Target, a gammaproteobacterial GMP synthase: MRVGILQADSVLPQFQKEHGDYPDMFCRILGDAGLGIEFETYAVVNGEYPINPDACDGYVITGSKKSVYDDEPWIKDLSDYIRQLHGRRKKMVGICFGHQLVAHLLGGKTEAASQGWGVGIHQSRIVQKKDFMDPAVEDFGLIVSHRDQVTELPVGAQLLAASEFCPNAMFVIDDHILALQGHPEFTREYALELMQMRAELLGVNILHAGIESLQHELHSDMVSNWIVRFIAGDPA

Starting nanobody: EVQLVESGGGLVQAGGSLRLSCVASGILTNVNVMAWYRQPPGNERDWVATIYKGSTIYADSVKGRFTVSRDNAKNTLYLQMNSLEPEDTATYYCWDVLKNIWGQGTLVTVSS

Computed backbone of the complex, before any changes:
Amino acid sequence: MRVGILQADSVLPQFQKEHGDYPDMFCRILGDAGLGIEFETYAVVNGEYPINPDACDGYVITGSKKSVYDDEPWIKDLSDYIRQLHGRRKKMVGICFGHQLVAHLLGGKTEAASQGWGVGIHQSRIVQKKDFMDPAVEDFGLIVSHRDQVTELPVGAQLLAASEFCPNAMFVIDDHILALQGHPEFTREYALELMQMRAELLGVNILHAGIESLQHELHSDMVSNWIVRFIAGDPA
Amino acid sequence: EVQLVESGGGLVQAGGSLRLSCVASGILTNVNVMAWYRQPPGNERDWVATIYKGSTIYADSVKGRFTVSRDNAKNTLYLQMNSLEPEDTATYYCWDVLKNIWGQGTLVTVSS
């Protein structure tokens, strides 16, 4: 199985030595989840795209510091490419920015959250189960790091998981689009770096709550298995 | 296995100062996220301060009066408490956040 990573941003240089770049993080967490997964990175933020969309079995759209509604040529180009993948019914998994972009493009809405920044480990309740979500669980914890969130799902989207902070935490569209706000690719240590870097923007209360939440259970491996099963497209 | 032991608590007059220590039995480095919490009598634990690498953050109630520092060579976290008030009376705990390891606590009593 070949997974294309549509890289929409990079880890800041001062953090890359210890944590790697976003493609490295996805290769690690998804590579542990499945046998013989091959990865190909396309820096869409720099205008790099697959020559042939069928070269990969599915695509993962990474997070970004940019907002989906920012006036950036690369976001417009990525938006056009996502519409092309959607029309071809190619498997796509949107993470954070990718979650927000998929919703925004396909008839939903992404905007700055009235709740403010979401940071640390957040628990989400599963509200609808799909075959790729094995084992069956009632909830899960993922690291979050976002100021924007999906406020309206696209028509036809099916909500899979929600929290009070992020009501549209995970959804699918048809059988080929999966999107989640949380970051299965983040470690607690990387999340802490981001929170500390943004300390003034977050403010003391959000920062403290986010740091304290890092003691909570993290289900990144389980969610990564779900992503791999979803891309493989063989629920039974 | 890391253990944390607090010391330096005691009775102090309002306006006074105390320095608390938290000694780890294992190696502390800058990547350890360390925090101070306090539990006033009959109340829940309240956050006091957190330190990670060179960054510190403080609860509003102690900002400007309390200072967190660490000495990695001694595996020790410090809490310097100045201008103490009766409301600062509590058992003070240090916490390794990511390892979820708490110390046993040291009692600070501030008399009016």
């Amino acid at each position: 199985m070949r997974v294309g990573i549509l890289q929409a941003d990079s880890v800041l240089p001062q953090f890359q030595k210890e944590h790697g770049d976003y493609p490295d993080m996805f290769c690690r967490i998804l590579g542990d989840a499945g046998l013989g997964i091959e990865f190909e990175t396309y820096a869409v933020v720099n205008g790099e795209y697959p020559i042939n969309p069928d070269a990969c079995d599915g695509y993962v759209i990474t997070g970004s510091k940019k907002s989906v509604y920012d006036d950036e040529p690369w976001i417009k180009d990525l938006s056009d490419y996502i519409r092309q993948l959607h029309g071809r019914r190619k498997k796509m998994v949107g993470i954070c920015f990718g979650h927000q972009l998929v919703a925004h493009l396909l008839g939903g809405k992404t905007e700055a959250a009235s709740q403010g920044w979401g940071v640390g480990i957040h628990q989400s309740r599963i509200v609808q189960k799909k075959d790729f979500m094995d084992p069956a669980v009632e909830d899960f914890g993922l690291i979050v790091s976002h100021r924007d969130q999906v406020t309206e799902l696209p028509v036809g989207a099916q909500l899979l998981a929600a929290s009070e902070f992020c009501p549209n935490a995970m959804f699918v569209i048809d059988d080929h689009i999966l999107a989640l706000q949380g970051h299965p690719e983040f470690t607690r240590e990387y999340a802490l770096e981001l929170m500390q870097m943004r300390a003034e923007l977050l403010g003391v209360n959000i920062l403290h709550a986010g740091i304290e939440s890092l003691q909570h259970e993290l289900h990144s491996d389980m969610v990564s298995n779900w992503i791999v099963r979803f891309i493989a497209g063989d629920p039974a | 296995e890391v253990q944390l032991v607090e010391s330096g608590g005691g009775l102090v007059q309002a306006g006074g100062s105390l320095r608390l220590s938290c000694v780890a039995s294992g190696i502390l480095t800058n990547v350890n996220v360390m925090a101070w919490y306090r539990q006033p009598p009959g109340n829940e634990r309240d956050w006091v301060a957190t330190i990670y690498k060179g960054s510190t953050i403080y609860a509003d109630s102690v900002k400007g009066r309390f200072t967190v520092s660490r000495d990695n060579a001694k595996n020790t976290l410090y809490l310097q408490m100045n201008s103490l008030e009766p409301e600062d009376t509590a058992t003070y705990y240090c916490w390794d956040v990511l390892k979820n390891i708490w110390g046993q606590g040291t009692l600070v009593t501030v008399s009016s």

The site lay on target helices, where the nonpolar Leu192, Val204, Leu207, Ile211 and Leu214 sat among polar and charged residues. The nanobody met it with its three binding loops (CDR1, CDR2 and CDR3) and part of its framework. Residues are numbered sequentially along each chain, without an antibody numbering scheme. All structures and binding outcomes were computed, and none was checked by experiment. Each edit was made to the best design so far, called the working design, and judged against it.

## Design 1: Thr50Ile

Thr50, in the binder's CDR2, packed against target Ile211. Replacing it with isoleucine was predicted to improve binding, and this became the working design. Ile50 kept the same partner, probably offering it a better nonpolar surface. Elsewhere, binder Tyr37 gained a hydrogen bond to target His208, while binder Tyr52 lost its hold on target Glu193.

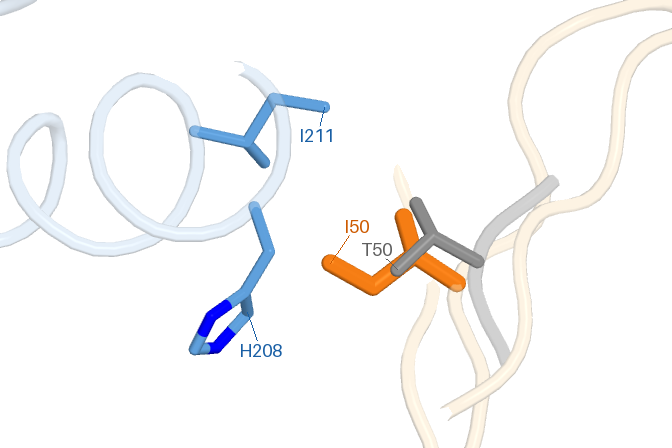
Thr50Ile beside His208 and Ile211, with the old side chain gray, the new one orange and target residues blue. Here and below, any dashes link polar atoms that lie close in one sampled model; the text follows the consensus of the predictions, so the two can differ.

## Design 2: Tyr52Trp

Tyr52, also in CDR2, rested on target Leu192 and Gln196. Tryptophan was predicted to improve binding and was carried forward. Its ring gave up Leu192 but kept Gln196 and reached Leu207 and Ile211, suggesting that a more hydrophobic aromatic side chain suited this patch.

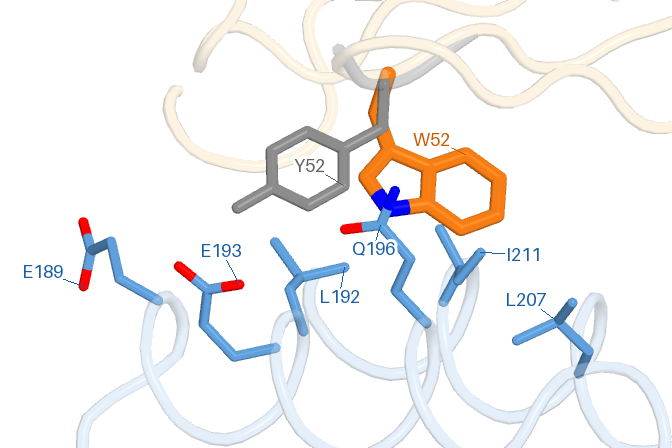
Tyr52Trp with target Leu192, Gln196, Leu207 and Ile211.

## Design 3: Trp52Phe

The new Trp52, lying against target Gln196, Leu207 and Ile211, was changed to phenylalanine. Predicted binding was about the same, so tryptophan stayed. Phe52 touched the same residues. A hydrophobic ring without tyrosine's hydroxyl therefore seemed to matter more than ring size.

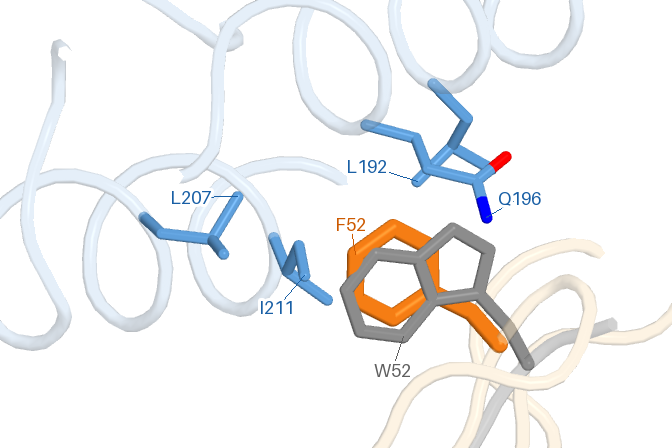
Trp52Phe with target Leu192, Gln196, Leu207 and Ile211.

## Design 4: Val97Phe

In CDR3, Val97 packed against target Ile211. Phenylalanine here was predicted to impair binding severely and was discarded. It still touched Ile211, but binder Tyr37 lost its hydrogen bond to target His208, and binder Trp95 left target Glu212. The bulky ring may have displaced its neighbors.

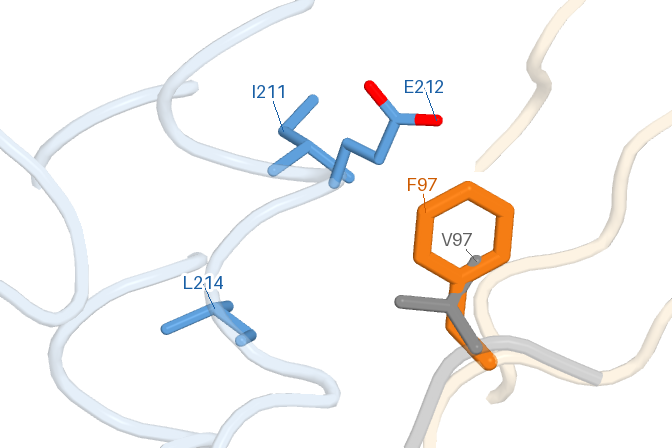
Val97Phe near target Ile211, Glu212 and Leu214.

## Design 5: Leu98Met

Leu98, next along CDR3, touched target Arg188, Glu189, Leu192 and Leu214. With methionine, binding was predicted to improve, and the edit joined the working design. Met98 kept only Arg188 and Leu214, but contacts shifted in CDR2: Trp52 traded target Leu207 for Leu192 and hydrogen-bonded to Gln196, while Lys53 gained a salt bridge to target Glu18. The flexible, unbranched side chain may have let the whole binder settle more favorably.

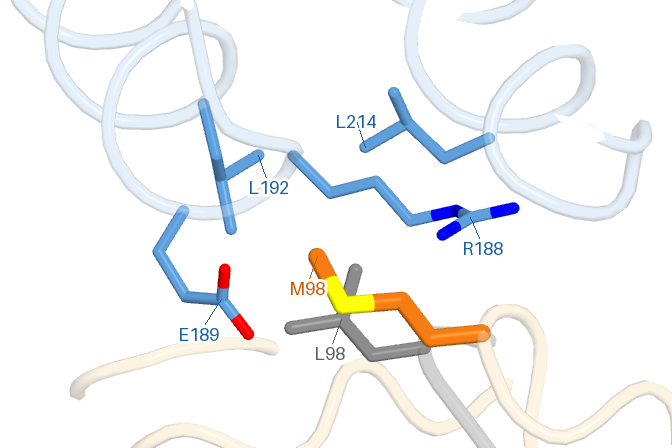
Leu98Met with target Arg188, Glu189, Leu192 and Leu214.

## Design 6: Asn32Thr

Asn32, in CDR1, had no lasting contact with the target. Threonine left predicted binding essentially unchanged and was not adopted. It found no steady partner either, as might be expected outside the interface.

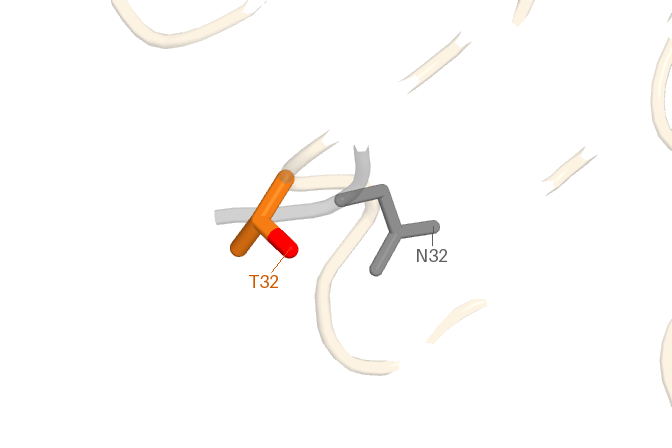
Asn32Thr, with no target residue near enough to draw.

## Design 7: Val31Lys

The neighboring Val31 also lacked a consistent target contact. Lysine made little difference to predicted binding, and valine was retained. Lys31 formed a salt bridge with target Glu18, but binder Lys53 lost its own bridge to that residue. One ion pair had apparently just replaced another.

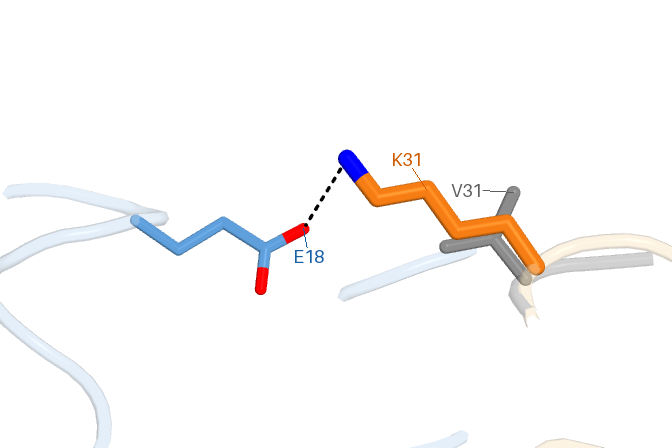
Val31Lys with target Glu18.

## Design 8: Asn100Leu

Asn100, in CDR3, lay against target Gln215. The change to leucine was predicted to impair binding greatly and was dropped. Leu100 still touched Gln215, but the binder lost its hydrogen bond to target His208, its salt bridge to Glu18 and its packing on Leu214. A polar amide may have suited the glutamine better, or helped to shape the loop.

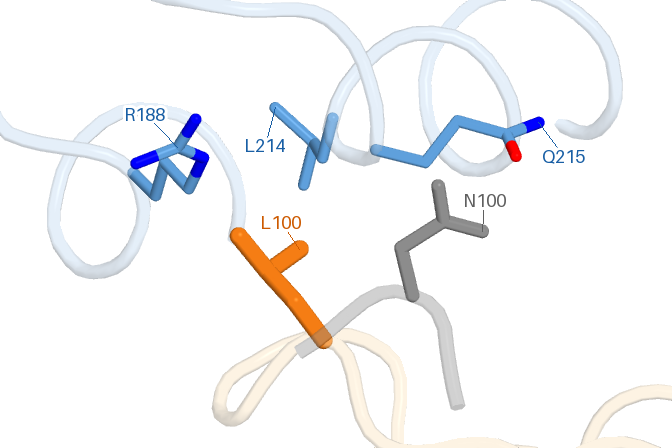
Asn100Leu near target Arg188, Leu214 and Gln215.

## Design 9: Asn30Asp

Asn30, in CDR1, made no persistent contact with the target. Aspartate had no appreciable effect on predicted binding, so the working design stood. Asp30 likewise had no regular partner, and its charge was probably too far from the target to matter.

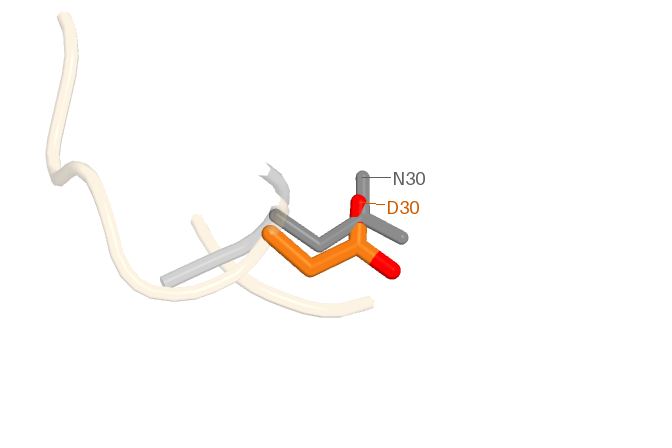
Asn30Asp, with no target residue within drawing range.

## Design 10: Ile50Lys

Binder Ile50, packed against target Ile211, was replaced by lysine. This was predicted to impair binding sharply, and isoleucine was kept. Lys50 touched Ile211 and Glu212 and hydrogen-bonded to His208, while binder Tyr37 lost its bond to that histidine. The new contacts probably could not repay the cost of burying a charge beside nonpolar surface.

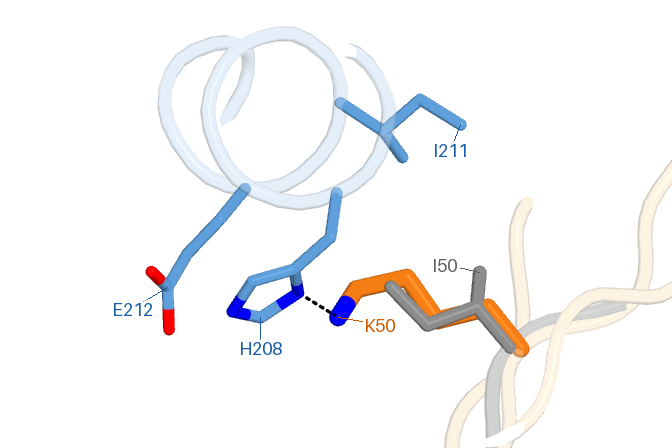
Ile50Lys with target His208, Ile211 and Glu212.

## Design 11: Val97Phe

With Met98 beside it, binder Val97 now rested on target Glu212, and phenylalanine was tried in this setting. A large impairment of binding was again predicted, and valine remained. Phe97 touched both Ile211 and Glu212, but binder Met98 left target Leu214 and binder Asn100 left target Gln215. The ring seemed to gain contact at the expense of the rest of CDR3.

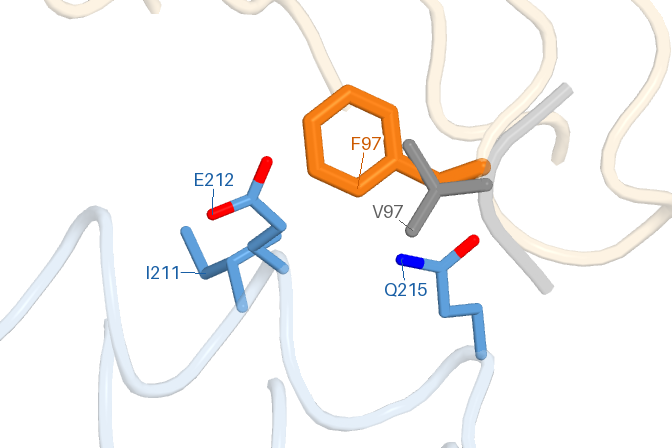
Val97Phe with target Ile211, Glu212 and Gln215.

## Design 12: Trp52Gln

Binder Trp52 packed against target Leu192, Gln196 and Ile211, and also hydrogen-bonded to Gln196. Glutamine was predicted to impair binding severely and was rejected. The complex could not be modelled reliably, so no new contacts could be assigned. Since phenylalanine had been tolerated earlier, the likely loss was the hydrophobic ring.

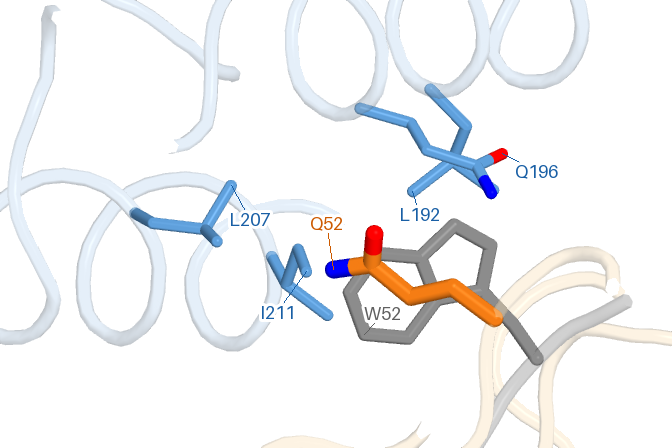
Trp52Gln near target Leu192, Gln196, Leu207 and Ile211.

## Design 13: Ser55Ala

Ser55, in CDR2, hydrogen-bonded to target Gln196. Predicted binding held roughly steady with alanine, and serine stayed in place. Ala55 lost the bond and only grazed Gln196. The bond was evidently dispensable, perhaps because water could serve either partner equally well.

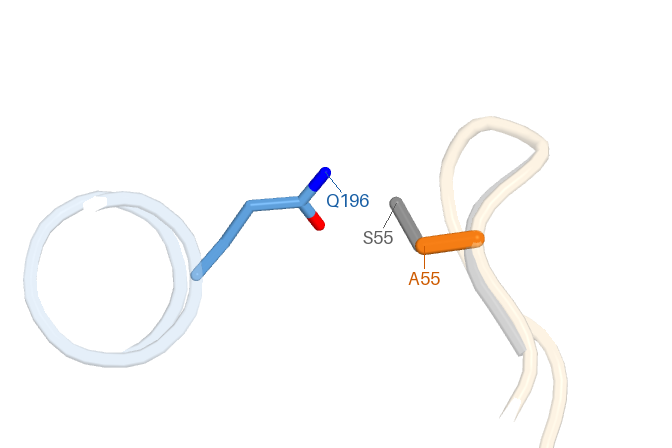
Ser55Ala with target Gln196.

## Design 14: Val97Ala

Binder Val97, still against target Glu212, was shortened to alanine. The edit was predicted to impair binding greatly and was set aside. Ala97 merely brushed target Leu214, and the hydrogen bond from binder Tyr37 to target His208 disappeared. Together with phenylalanine, this suggested a snug space that valine filled without crowding.

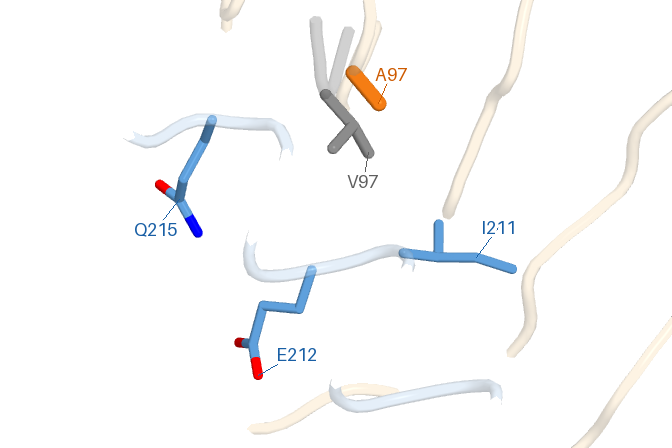
Val97Ala near target Ile211, Glu212 and Gln215.

## Design 15: Ile57Tyr

Ile57, in CDR2, packed against target Leu207 and His208. Tyrosine was predicted to impair binding substantially and was not kept. It touched Leu207 and Ala199 but left His208, while binder Trp52 lost its packing on target Ile211 and its hydrogen bond to Gln196. The larger, more polar side chain probably fitted poorly and disturbed the tryptophan.

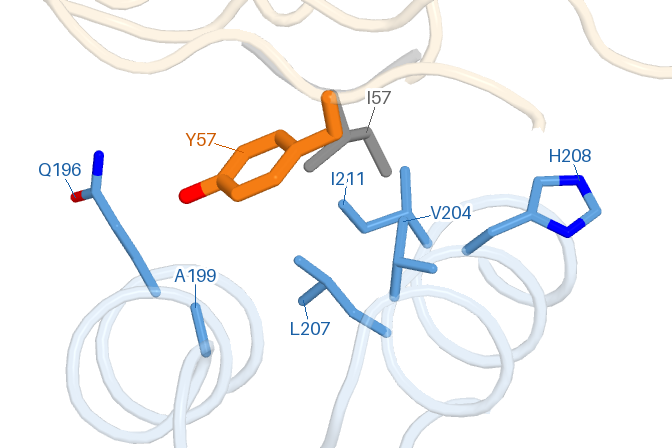
Ile57Tyr near target Ala199, Leu207, His208 and Ile211.

## Design 16: Ile57Lys

The same binder isoleucine, on target Leu207 and His208, was changed to lysine. Predicted binding was heavily impaired, and Ile57 was retained. No trustworthy arrangement of the complex emerged, leaving the contacts unknown. Both substitutions were consistent with a preference for a compact, nonpolar side chain here.

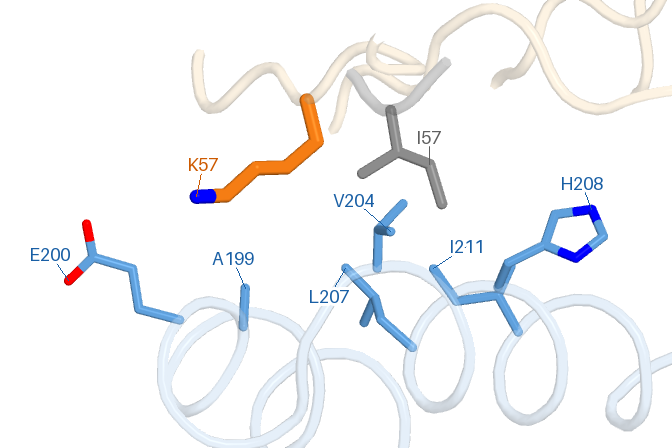
Ile57Lys near target Val204, Leu207, His208 and Ile211.

## Design 17: Ile50Thr

Binder Ile50, on target Ile211, was returned to the original threonine. The reversal was predicted to impair binding greatly, so isoleucine stayed. Thr50 made only glancing contact with His208 and Ile211, and binder Tyr37 lost its hydrogen bond to target His208. As with lysine, the result suggested that this position needed nonpolar bulk.

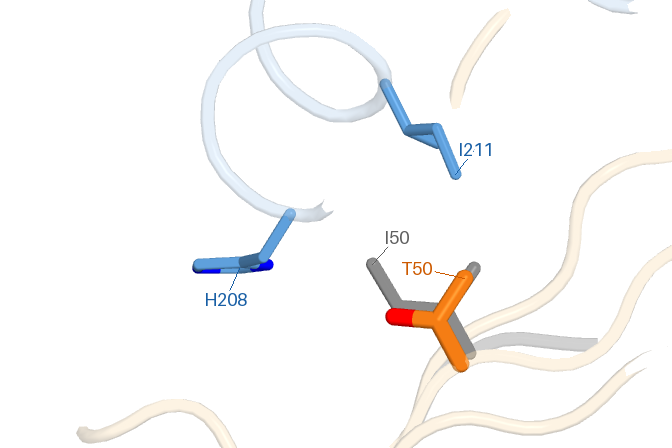
Ile50Thr with target His208 and Ile211.

## What the predictions favored

The best design carried Thr50Ile, Tyr52Trp and Leu98Met. Its interface was modelled with confidence, and it was predicted to bind far better than the starting nanobody.

Final nanobody: EVQLVESGGGLVQAGGSLRLSCVASGILTNVNVMAWYRQPPGNERDWVAIIWKGSTIYADSVKGRFTVSRDNAKNTLYLQMNSLEPEDTATYYCWDVMKNIWGQGTLVTVSS

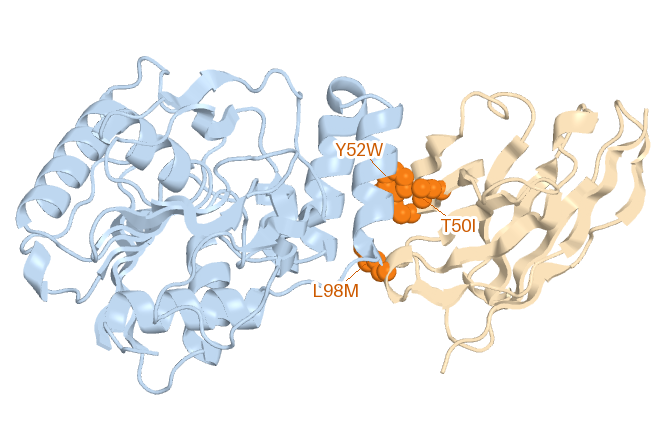
The final complex, with the target pale blue, the binder pale orange and side chains that differ from the start as orange spheres.

The predictions favored a closely fitted hydrophobic center in CDR2: isoleucine at binder position 50 against target Ile211, tryptophan or phenylalanine at 52 near Gln196 and Ile211, and isoleucine at 57 against Leu207 and His208. In CDR3 they favored a valine-sized residue at 97, methionine over leucine at 98 against target Arg188 and Leu214, and asparagine over leucine at 100 beside target Gln215.

Around this center, binder Tyr37 hydrogen-bonded to target His208 and Glu212, Trp47 and Trp95 added packing, and Lys53 paired with target Glu18 and Glu193, although none of these binder positions was edited. The edits at CDR1 positions 30 to 32 and at Ser55 made little predicted difference. The changes to avoid were polar or charged side chains at 50, 52 and 57, and much larger or smaller ones at 97, even where they brought new contacts.